Interviewer: The target is a GOLD domain-containing protein from Nostocales: MTSLNHRPIKTLAQGKSIQLSEKHVKTDKFFIHKTLRDGGRIRFKVRYSAELTDFCLLEIILMNAQTETQIASMTIPNGGSTIKVQEQEQEFSIWESGDYYFLFKMSSPSGTFLIEEYHLYWLIS

The starting design is a 63-residue minibinder: SARAEAQEILRSVQNFTAIRKPDSKDLNRLLADLKRKVDAGEITAAEVFNQFVAELFKVMAAQ

In silico complex, binder last:
Amino acid sequence: MTSLNHRPIKTLAQGKSIQLSEKHVKTDKFFIHKTLRDGGRIRFKVRYSAELTDFCLLEIILMNAQTETQIASMTIPNGGSTIKVQEQEQEFSIWESGDYYFLFKMSSPSGTFLIEEYHLYWLIS
Amino acid sequence: SARAEAQEILRSVQNFTAIRKPDSKDLNRLLADLKRKVDAGEITAAEVFNQFVAELFKVMAAQ
Repeated sequence: MTSLNHRPIKTLAQGKSIQLSEKHVKTDKFFIHKTLRDGGRIRFKVRYSAELTDFCLLEIILMNAQTETQIASMTIPNGGSTIKVQEQEQEFSIWESGDYYFLFKMSSPSGTFLIEEYHLYWLIS
Repeated sequence: SARAEAQEILRSVQNFTAIRKPDSKDLNRLLADLKRKVDAGEITAAEVFNQFVAELFKVMAAQ
């Protein structure tokens, strides 16, 4: 059988078990090498749960660590309730080699998010 | 109850809007319309949430 329906991946960054109960959490830095992006697509996936008292945006921001500028973001709306495990995914555009990190933010002090896992990966063409 | 769930979501998104104070006449108009529908028992919690999110994201994209 042909392998045309399967694409290899390369993990660029990942993390587990981040409790977001403050306004923001900054991850450790990681390096992205430009040549790994050639001919592929970069995607971000997150799996999370929450206990919220009010509507809250979960903001996930990819930052350039040297310039401290926002490169990409994912904004996920959540109602004020117990949120069972949710998965969300978005493609990111990253064009430069460098050090990066994620910033996880809540739009208001509405409770707690648990970021169970996140993955930034390159779909190799 | 379904009505109480819709009222709670409405309260929650109104609170968010009061804190963030987005500069959008369309969003404020939607909130007034959602309140009328919730008060009349004509809209579900899911519809309130989905309509608010759609308009909020339009506002955020325009800014």

Where do they meet?

Designer: The target offers L57, T75, P77 and N78 on strands, and T53, D54, F55, G79, G80 and S107 to P109 in loops. The binder faces this site with helices 1 and 3. All structures here are predicted, and the binding outcomes are computed from them, not measured.

Interviewer: The first round makes E8->K, I9->M and I19->R. Is that affinity-enhancing, affinity-reducing or neutral?

Designer: Strongly affinity-enhancing, by prediction. All three sit in helix 1. I19 has no stable contact, whereas R19 forms a salt bridge with target D54 and lies against target S108, hydrogen-bonding to it. Position 8 trades a faint contact with target T53 for one with G80, and M9 now grazes target G79. Binder R11 loses its links to target T53 and D54. A long, positive side chain plausibly suits the acidic D54, though R19 can't take sole credit. This becomes the template, the design that further mutations build on.

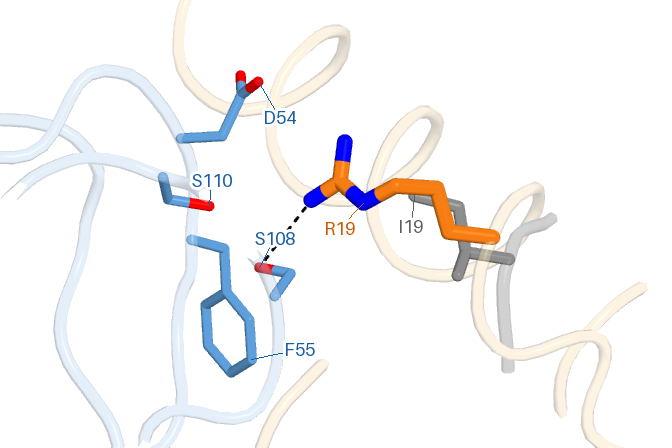
I19->R near target D54, F55 and S108, with the old side chain gray, the new one orange and target residues blue. The close-ups each come from a single predicted structure, whose polar contacts are dashed; a bond that most other predictions lack is treated as absent in the text.

Interviewer: What are K8->S, F16->L and R19->S likely to do to binding?

Designer: Likely diminish it sharply, with no reliable pose predicted. Binder F16 normally covers target F55 and L57, and leucine offers less surface. Serine can't reproduce R19's salt bridge, while K8 has only a faint contact to lose. I infer that helix 1 gives up both hydrophobic and polar support.

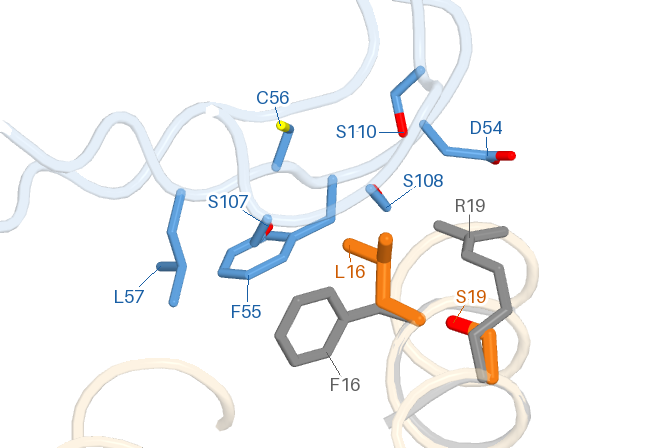
F16->L and R19->S overlaid on the template's pose, near target D54, F55, L57 and S108.

Interviewer: Which direction does binding move with S12->N, F16->I and L56->F?

Designer: Steeply downward in the prediction, which can't place the binder with confidence. In the template, S12 hydrogen-bonds to the backbone of target F55, while F16 and helix 3's L56 both rest on target F55 and L57. Shrinking one and enlarging the other may spoil the fit, even though both stay hydrophobic.

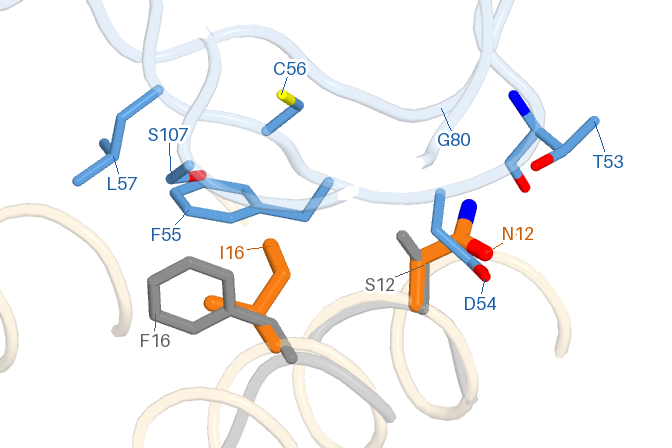
F16->I and S12->N overlaid on the template's pose, near target D54, F55 and L57.

Interviewer: Before I put S12->N, F49->A and F52->N on the order sheet, do they hurt binding?

Designer: Yes, predicted binding suffers badly, and the pose is uncertain. On helix 3, F49 spans target F55, P77, N78 and G79, and F52 also meets F55. A methyl group and a polar amide probably can't bury that surface as two rings do.

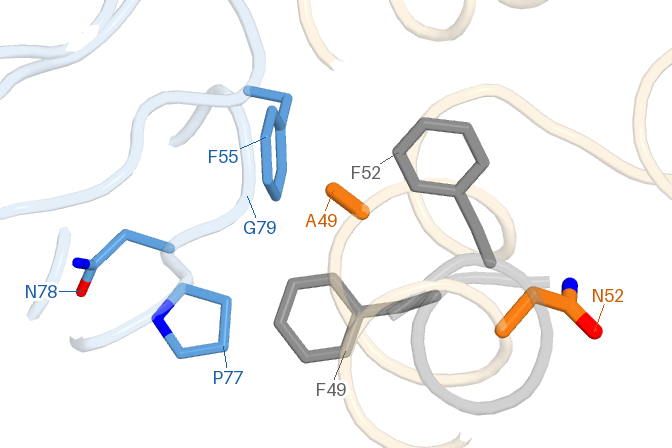
F49->A and F52->N beside target F55, P77, N78 and G79.

Interviewer: Say what S12->N, R20->L and L56->Q do to the interaction.

Designer: They loosen the modelled interaction greatly, and the binder sits differently. N12 lies against target F55 without serine's backbone hydrogen bond. Position 20 goes from skimming target L57, E59 and S107 to resting on T75. Q56 leaves target F55 and L57 and only brushes P77. A polar group may be unwelcome in that hydrophobic cluster, but the changed pose blurs the cause.

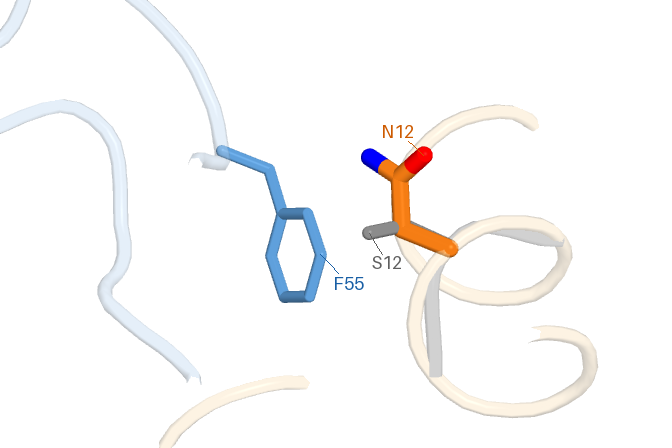
S12->N beside target F55, with the template overlaid on the variant's pose.

Interviewer: How would you categorise R20->Y with F57->L?

Designer: Affinity-reducing, as computed. Y20, in helix 1, settles against target S107 and hydrogen-bonds to its backbone, where arginine has only glancing contacts. But helix 3's F57 lies on target T75 and P77, and its leucine replacement holds neither. Losing the ring may outweigh the new bond.

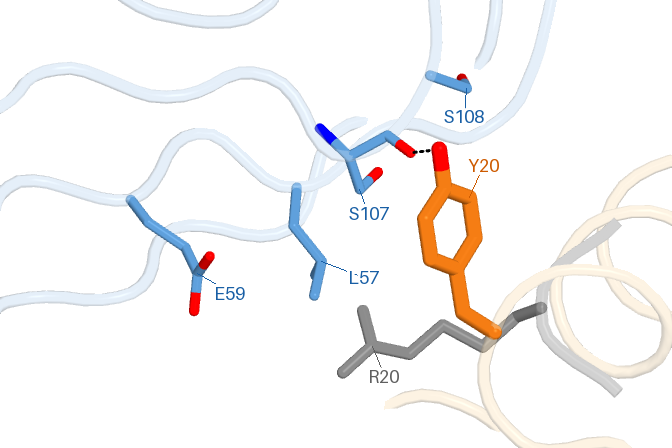
R20->Y near target L57, E59, S107 and S108.

Interviewer: What's the likely effect of S12->L, F16->V and V53->Y?

Designer: Much weaker predicted binding, without a trustworthy pose. Binder V53 fits against target F55 and P77, where tyrosine may be too bulky. Leucine also lacks S12's hydroxyl, and valine has far less reach than F16, so any of them could contribute.

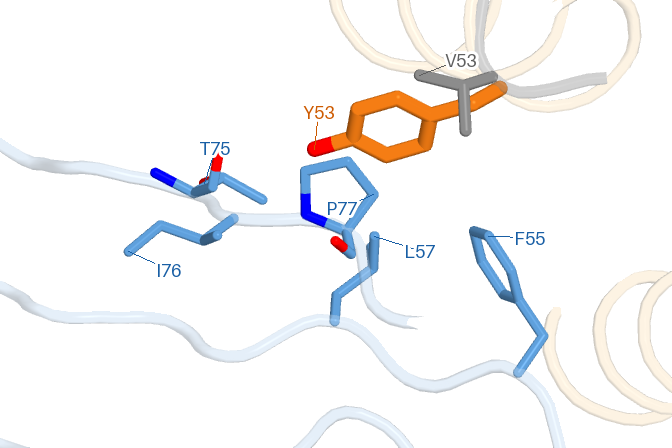
V53->Y overlaid on the template's pose, near target F55, L57, T75 and P77.

Interviewer: Which way does binding go with M9->R and F49->W?

Designer: Far downward, by prediction, and no dependable pose emerges. Binder F49 lies along target P77 to G79, and a larger double ring may not fit there. Arginine also puts a charge where binder M9 grazes that same G79, so I can't separate the two.

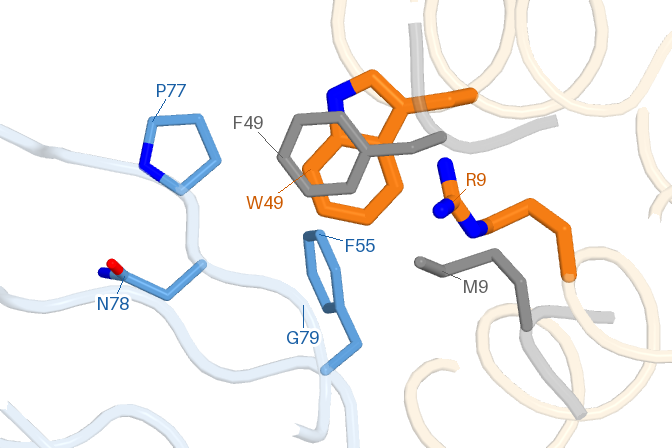
F49->W and M9->R beside target F55, P77, N78 and G79.

Interviewer: Suppose I order N15->G, F16->L and F49->L. Does binding suffer?

Designer: Yes, it's expected to suffer severely, and the binder's placement is unresolved. Glycine removes the hydrogen bond from binder N15 to target D54 and may destabilise helix 1. The leucines replace two rings around target F55, which suggests that hydrophobicity without the matching shape isn't enough.

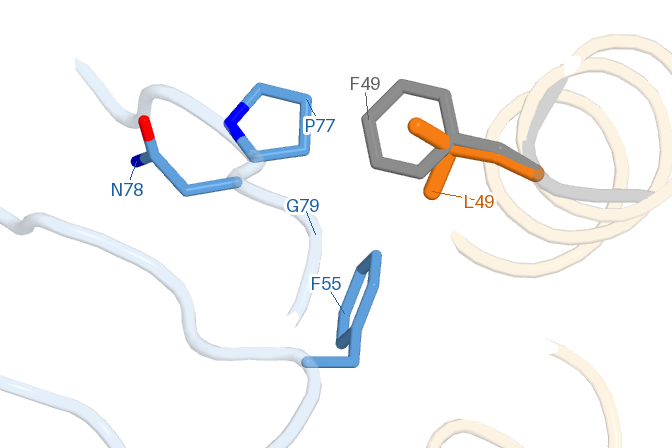
F49->L overlaid on the template's pose, near target F55, P77, N78 and G79.

Interviewer: Tell me what R3->L, N15->R and R20->E do to the interaction.

Designer: Nothing notable; the predicted interaction holds. Position 3 has no lasting contact either way. R15 turns a hydrogen bond with target D54 into a salt bridge, binder S12 gains a hydrogen bond to D54, and E20 just skims target S107. These polar positions seem tolerant, although opposing effects could cancel. The template is still the first round's design.

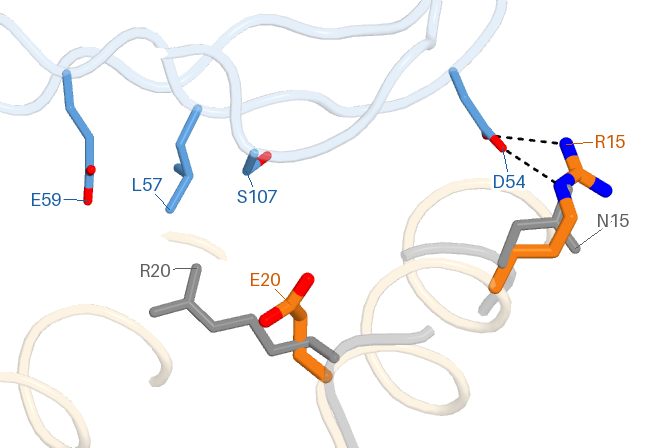
N15->R and R20->E near target D54, L57, E59 and S107.

Interviewer: Categorise F57->L with M60->K: enhancing, reducing or neutral?

Designer: Strongly reducing for predicted affinity. Leucine at binder position 57 again loses target T75 and P77. Further along helix 3, M60 rests on target L57, whereas K60 moves to T75. Giving up two hydrophobic contacts together may explain the size of the drop.

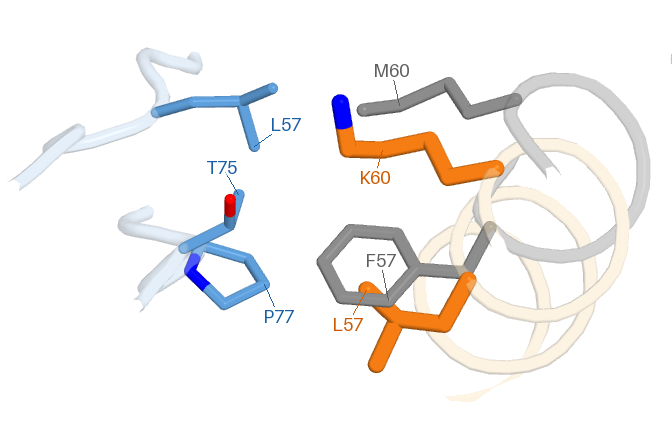
Binder F57->L and M60->K near target L57, T75 and P77.

Interviewer: What are F52->Y and F57->I likely to do?

Designer: Likely diminish binding, the prediction says. Y52 keeps its contact with target F55, but I57 lets go of target T75 and P77. Binder S12 gains a hydrogen bond to target D54, and F16 reaches target S107, without making up the difference. I suspect the missing ring at 57, though tyrosine's hydroxyl could also carry a cost.

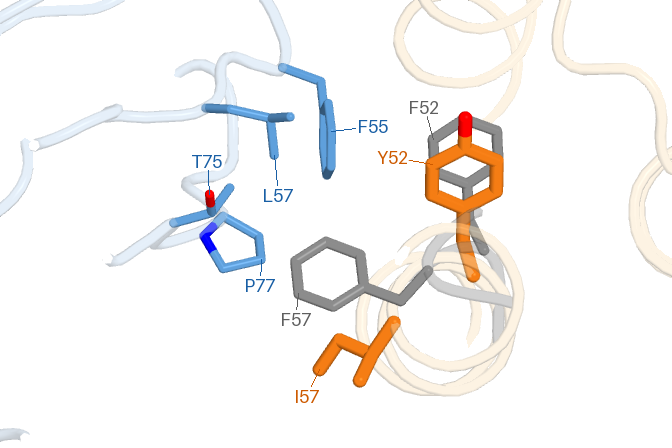
Binder F57->I and F52->Y near target F55, L57, T75 and P77.

Interviewer: Which direction does binding move with S12->Q and R20->H?

Designer: Upward, as modelled. Where S12 hydrogen-bonds to the backbone of target F55, Q12 bonds to the backbone of G80 and nestles against both D54 and G80. H20 only brushes target S107 and S108, and binder M60 loses its contact with target L57. Glutamine's length seems to let it bridge two target loops, though histidine may contribute too. This is the new template.

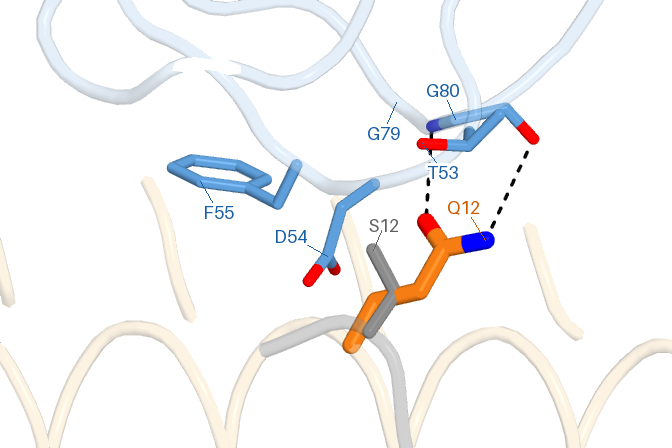
S12->Q among target D54, F55, G79 and G80.

Interviewer: Before Q12->D and F57->I go on the order sheet, do they hurt binding?

Designer: Yes, computed binding falls a long way, leaving no convincing pose. Aspartate is shorter than glutamine, can't donate a hydrogen bond as an amide can, and brings negative charge near target D54. That probably compounds the loss of binder F57's ring.

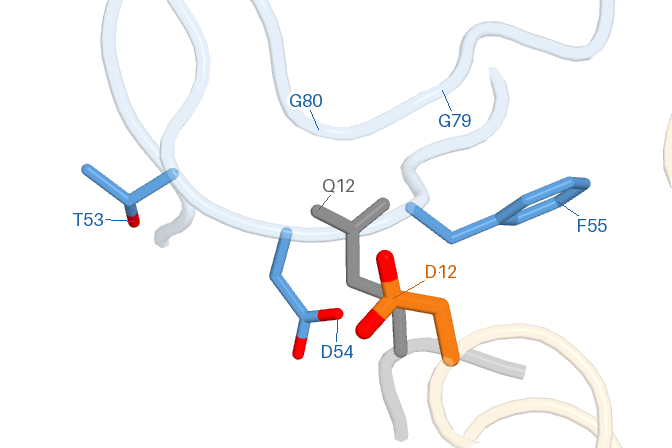
Q12->D among target D54, F55, G79 and G80.

Interviewer: Say what F16->Y and L56->P do to the interaction.

Designer: They loosen it greatly in the prediction, and the pose is in doubt. Both original residues press on target F55 and L57. Proline probably distorts helix 3, and tyrosine adds a hydroxyl that may be hard to bury. With proline present, I can't judge tyrosine alone.

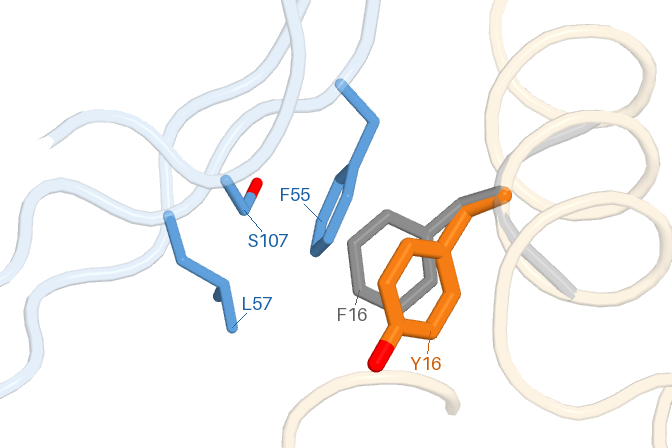
F16->Y overlaid on the template's pose, near target F55, L57 and S107.

Interviewer: Which category fits Q12->S with V13->L?

Designer: Affinity-reducing, by prediction. S12 hydrogen-bonds to target D54 and the F55 backbone but gives up glutamine's hold on G80. Next door in helix 1, L13 meets target F55 just as valine does. The lost bridge between loops is a plausible cause, although leucine's extra bulk could matter. The template stays.

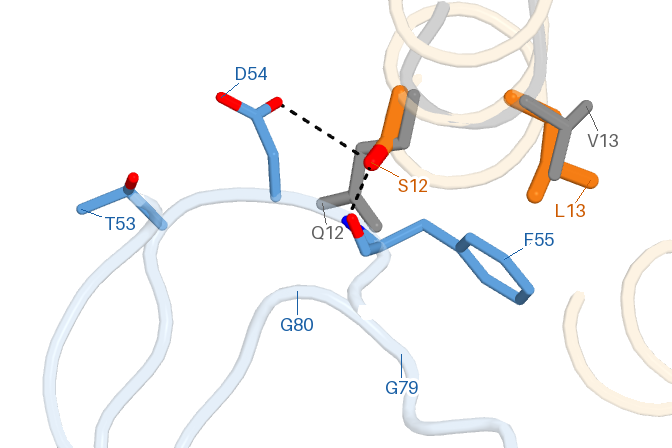
Q12->S and V13->L among target D54, F55, G79 and G80.

Interviewer: So which design ranks highest?

Designer: The one carrying E8->K, I9->M, S12->Q, I19->R and R20->H. It has a confidently modelled interface and is predicted to bind far better than the start. Its sequence is: SARAEAQKMLRQVQNFTARHKPDSKDLNRLLADLKRKVDAGEITAAEVFNQFVAELFKVMAAQ

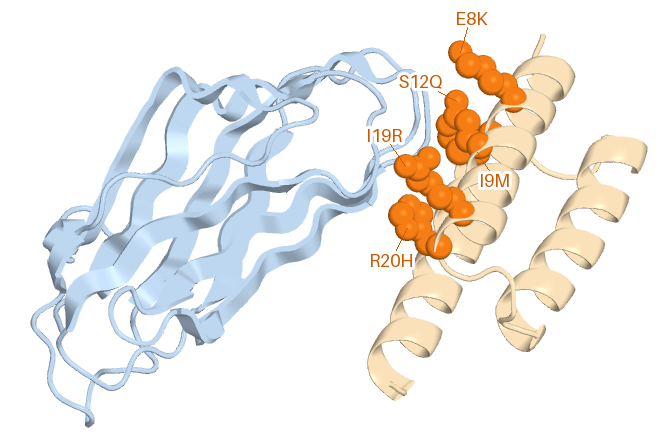
The whole complex, with the target pale blue, the binder pale orange and side chains that differ from the start as orange spheres.

Interviewer: What does this target want from a binder?

Designer: The predictions favor a closely fitted hydrophobic cradle for target F55, built from binder V13, F16, F49, F52, V53 and L56. F16 and L56 also cover target L57, while binder F57 extends the patch over target T75 and P77. Phenylalanine is favored at 16, 49 and 57: every variant replacing one ranks lower, though always with other mutations alongside.

Around that core, they favor long polar side chains, with glutamine at 12 reaching target D54 and G80, and arginine at 19 against target S108. Binder positions 3, 15 and 20 look more forgiving. They argue against shrinking the core's rings, crowding it with larger ones, putting polar residues or proline into it, or placing an acid at 12. Extra hydrogen bonds at the rim are not predicted to make up for lost aromatic packing.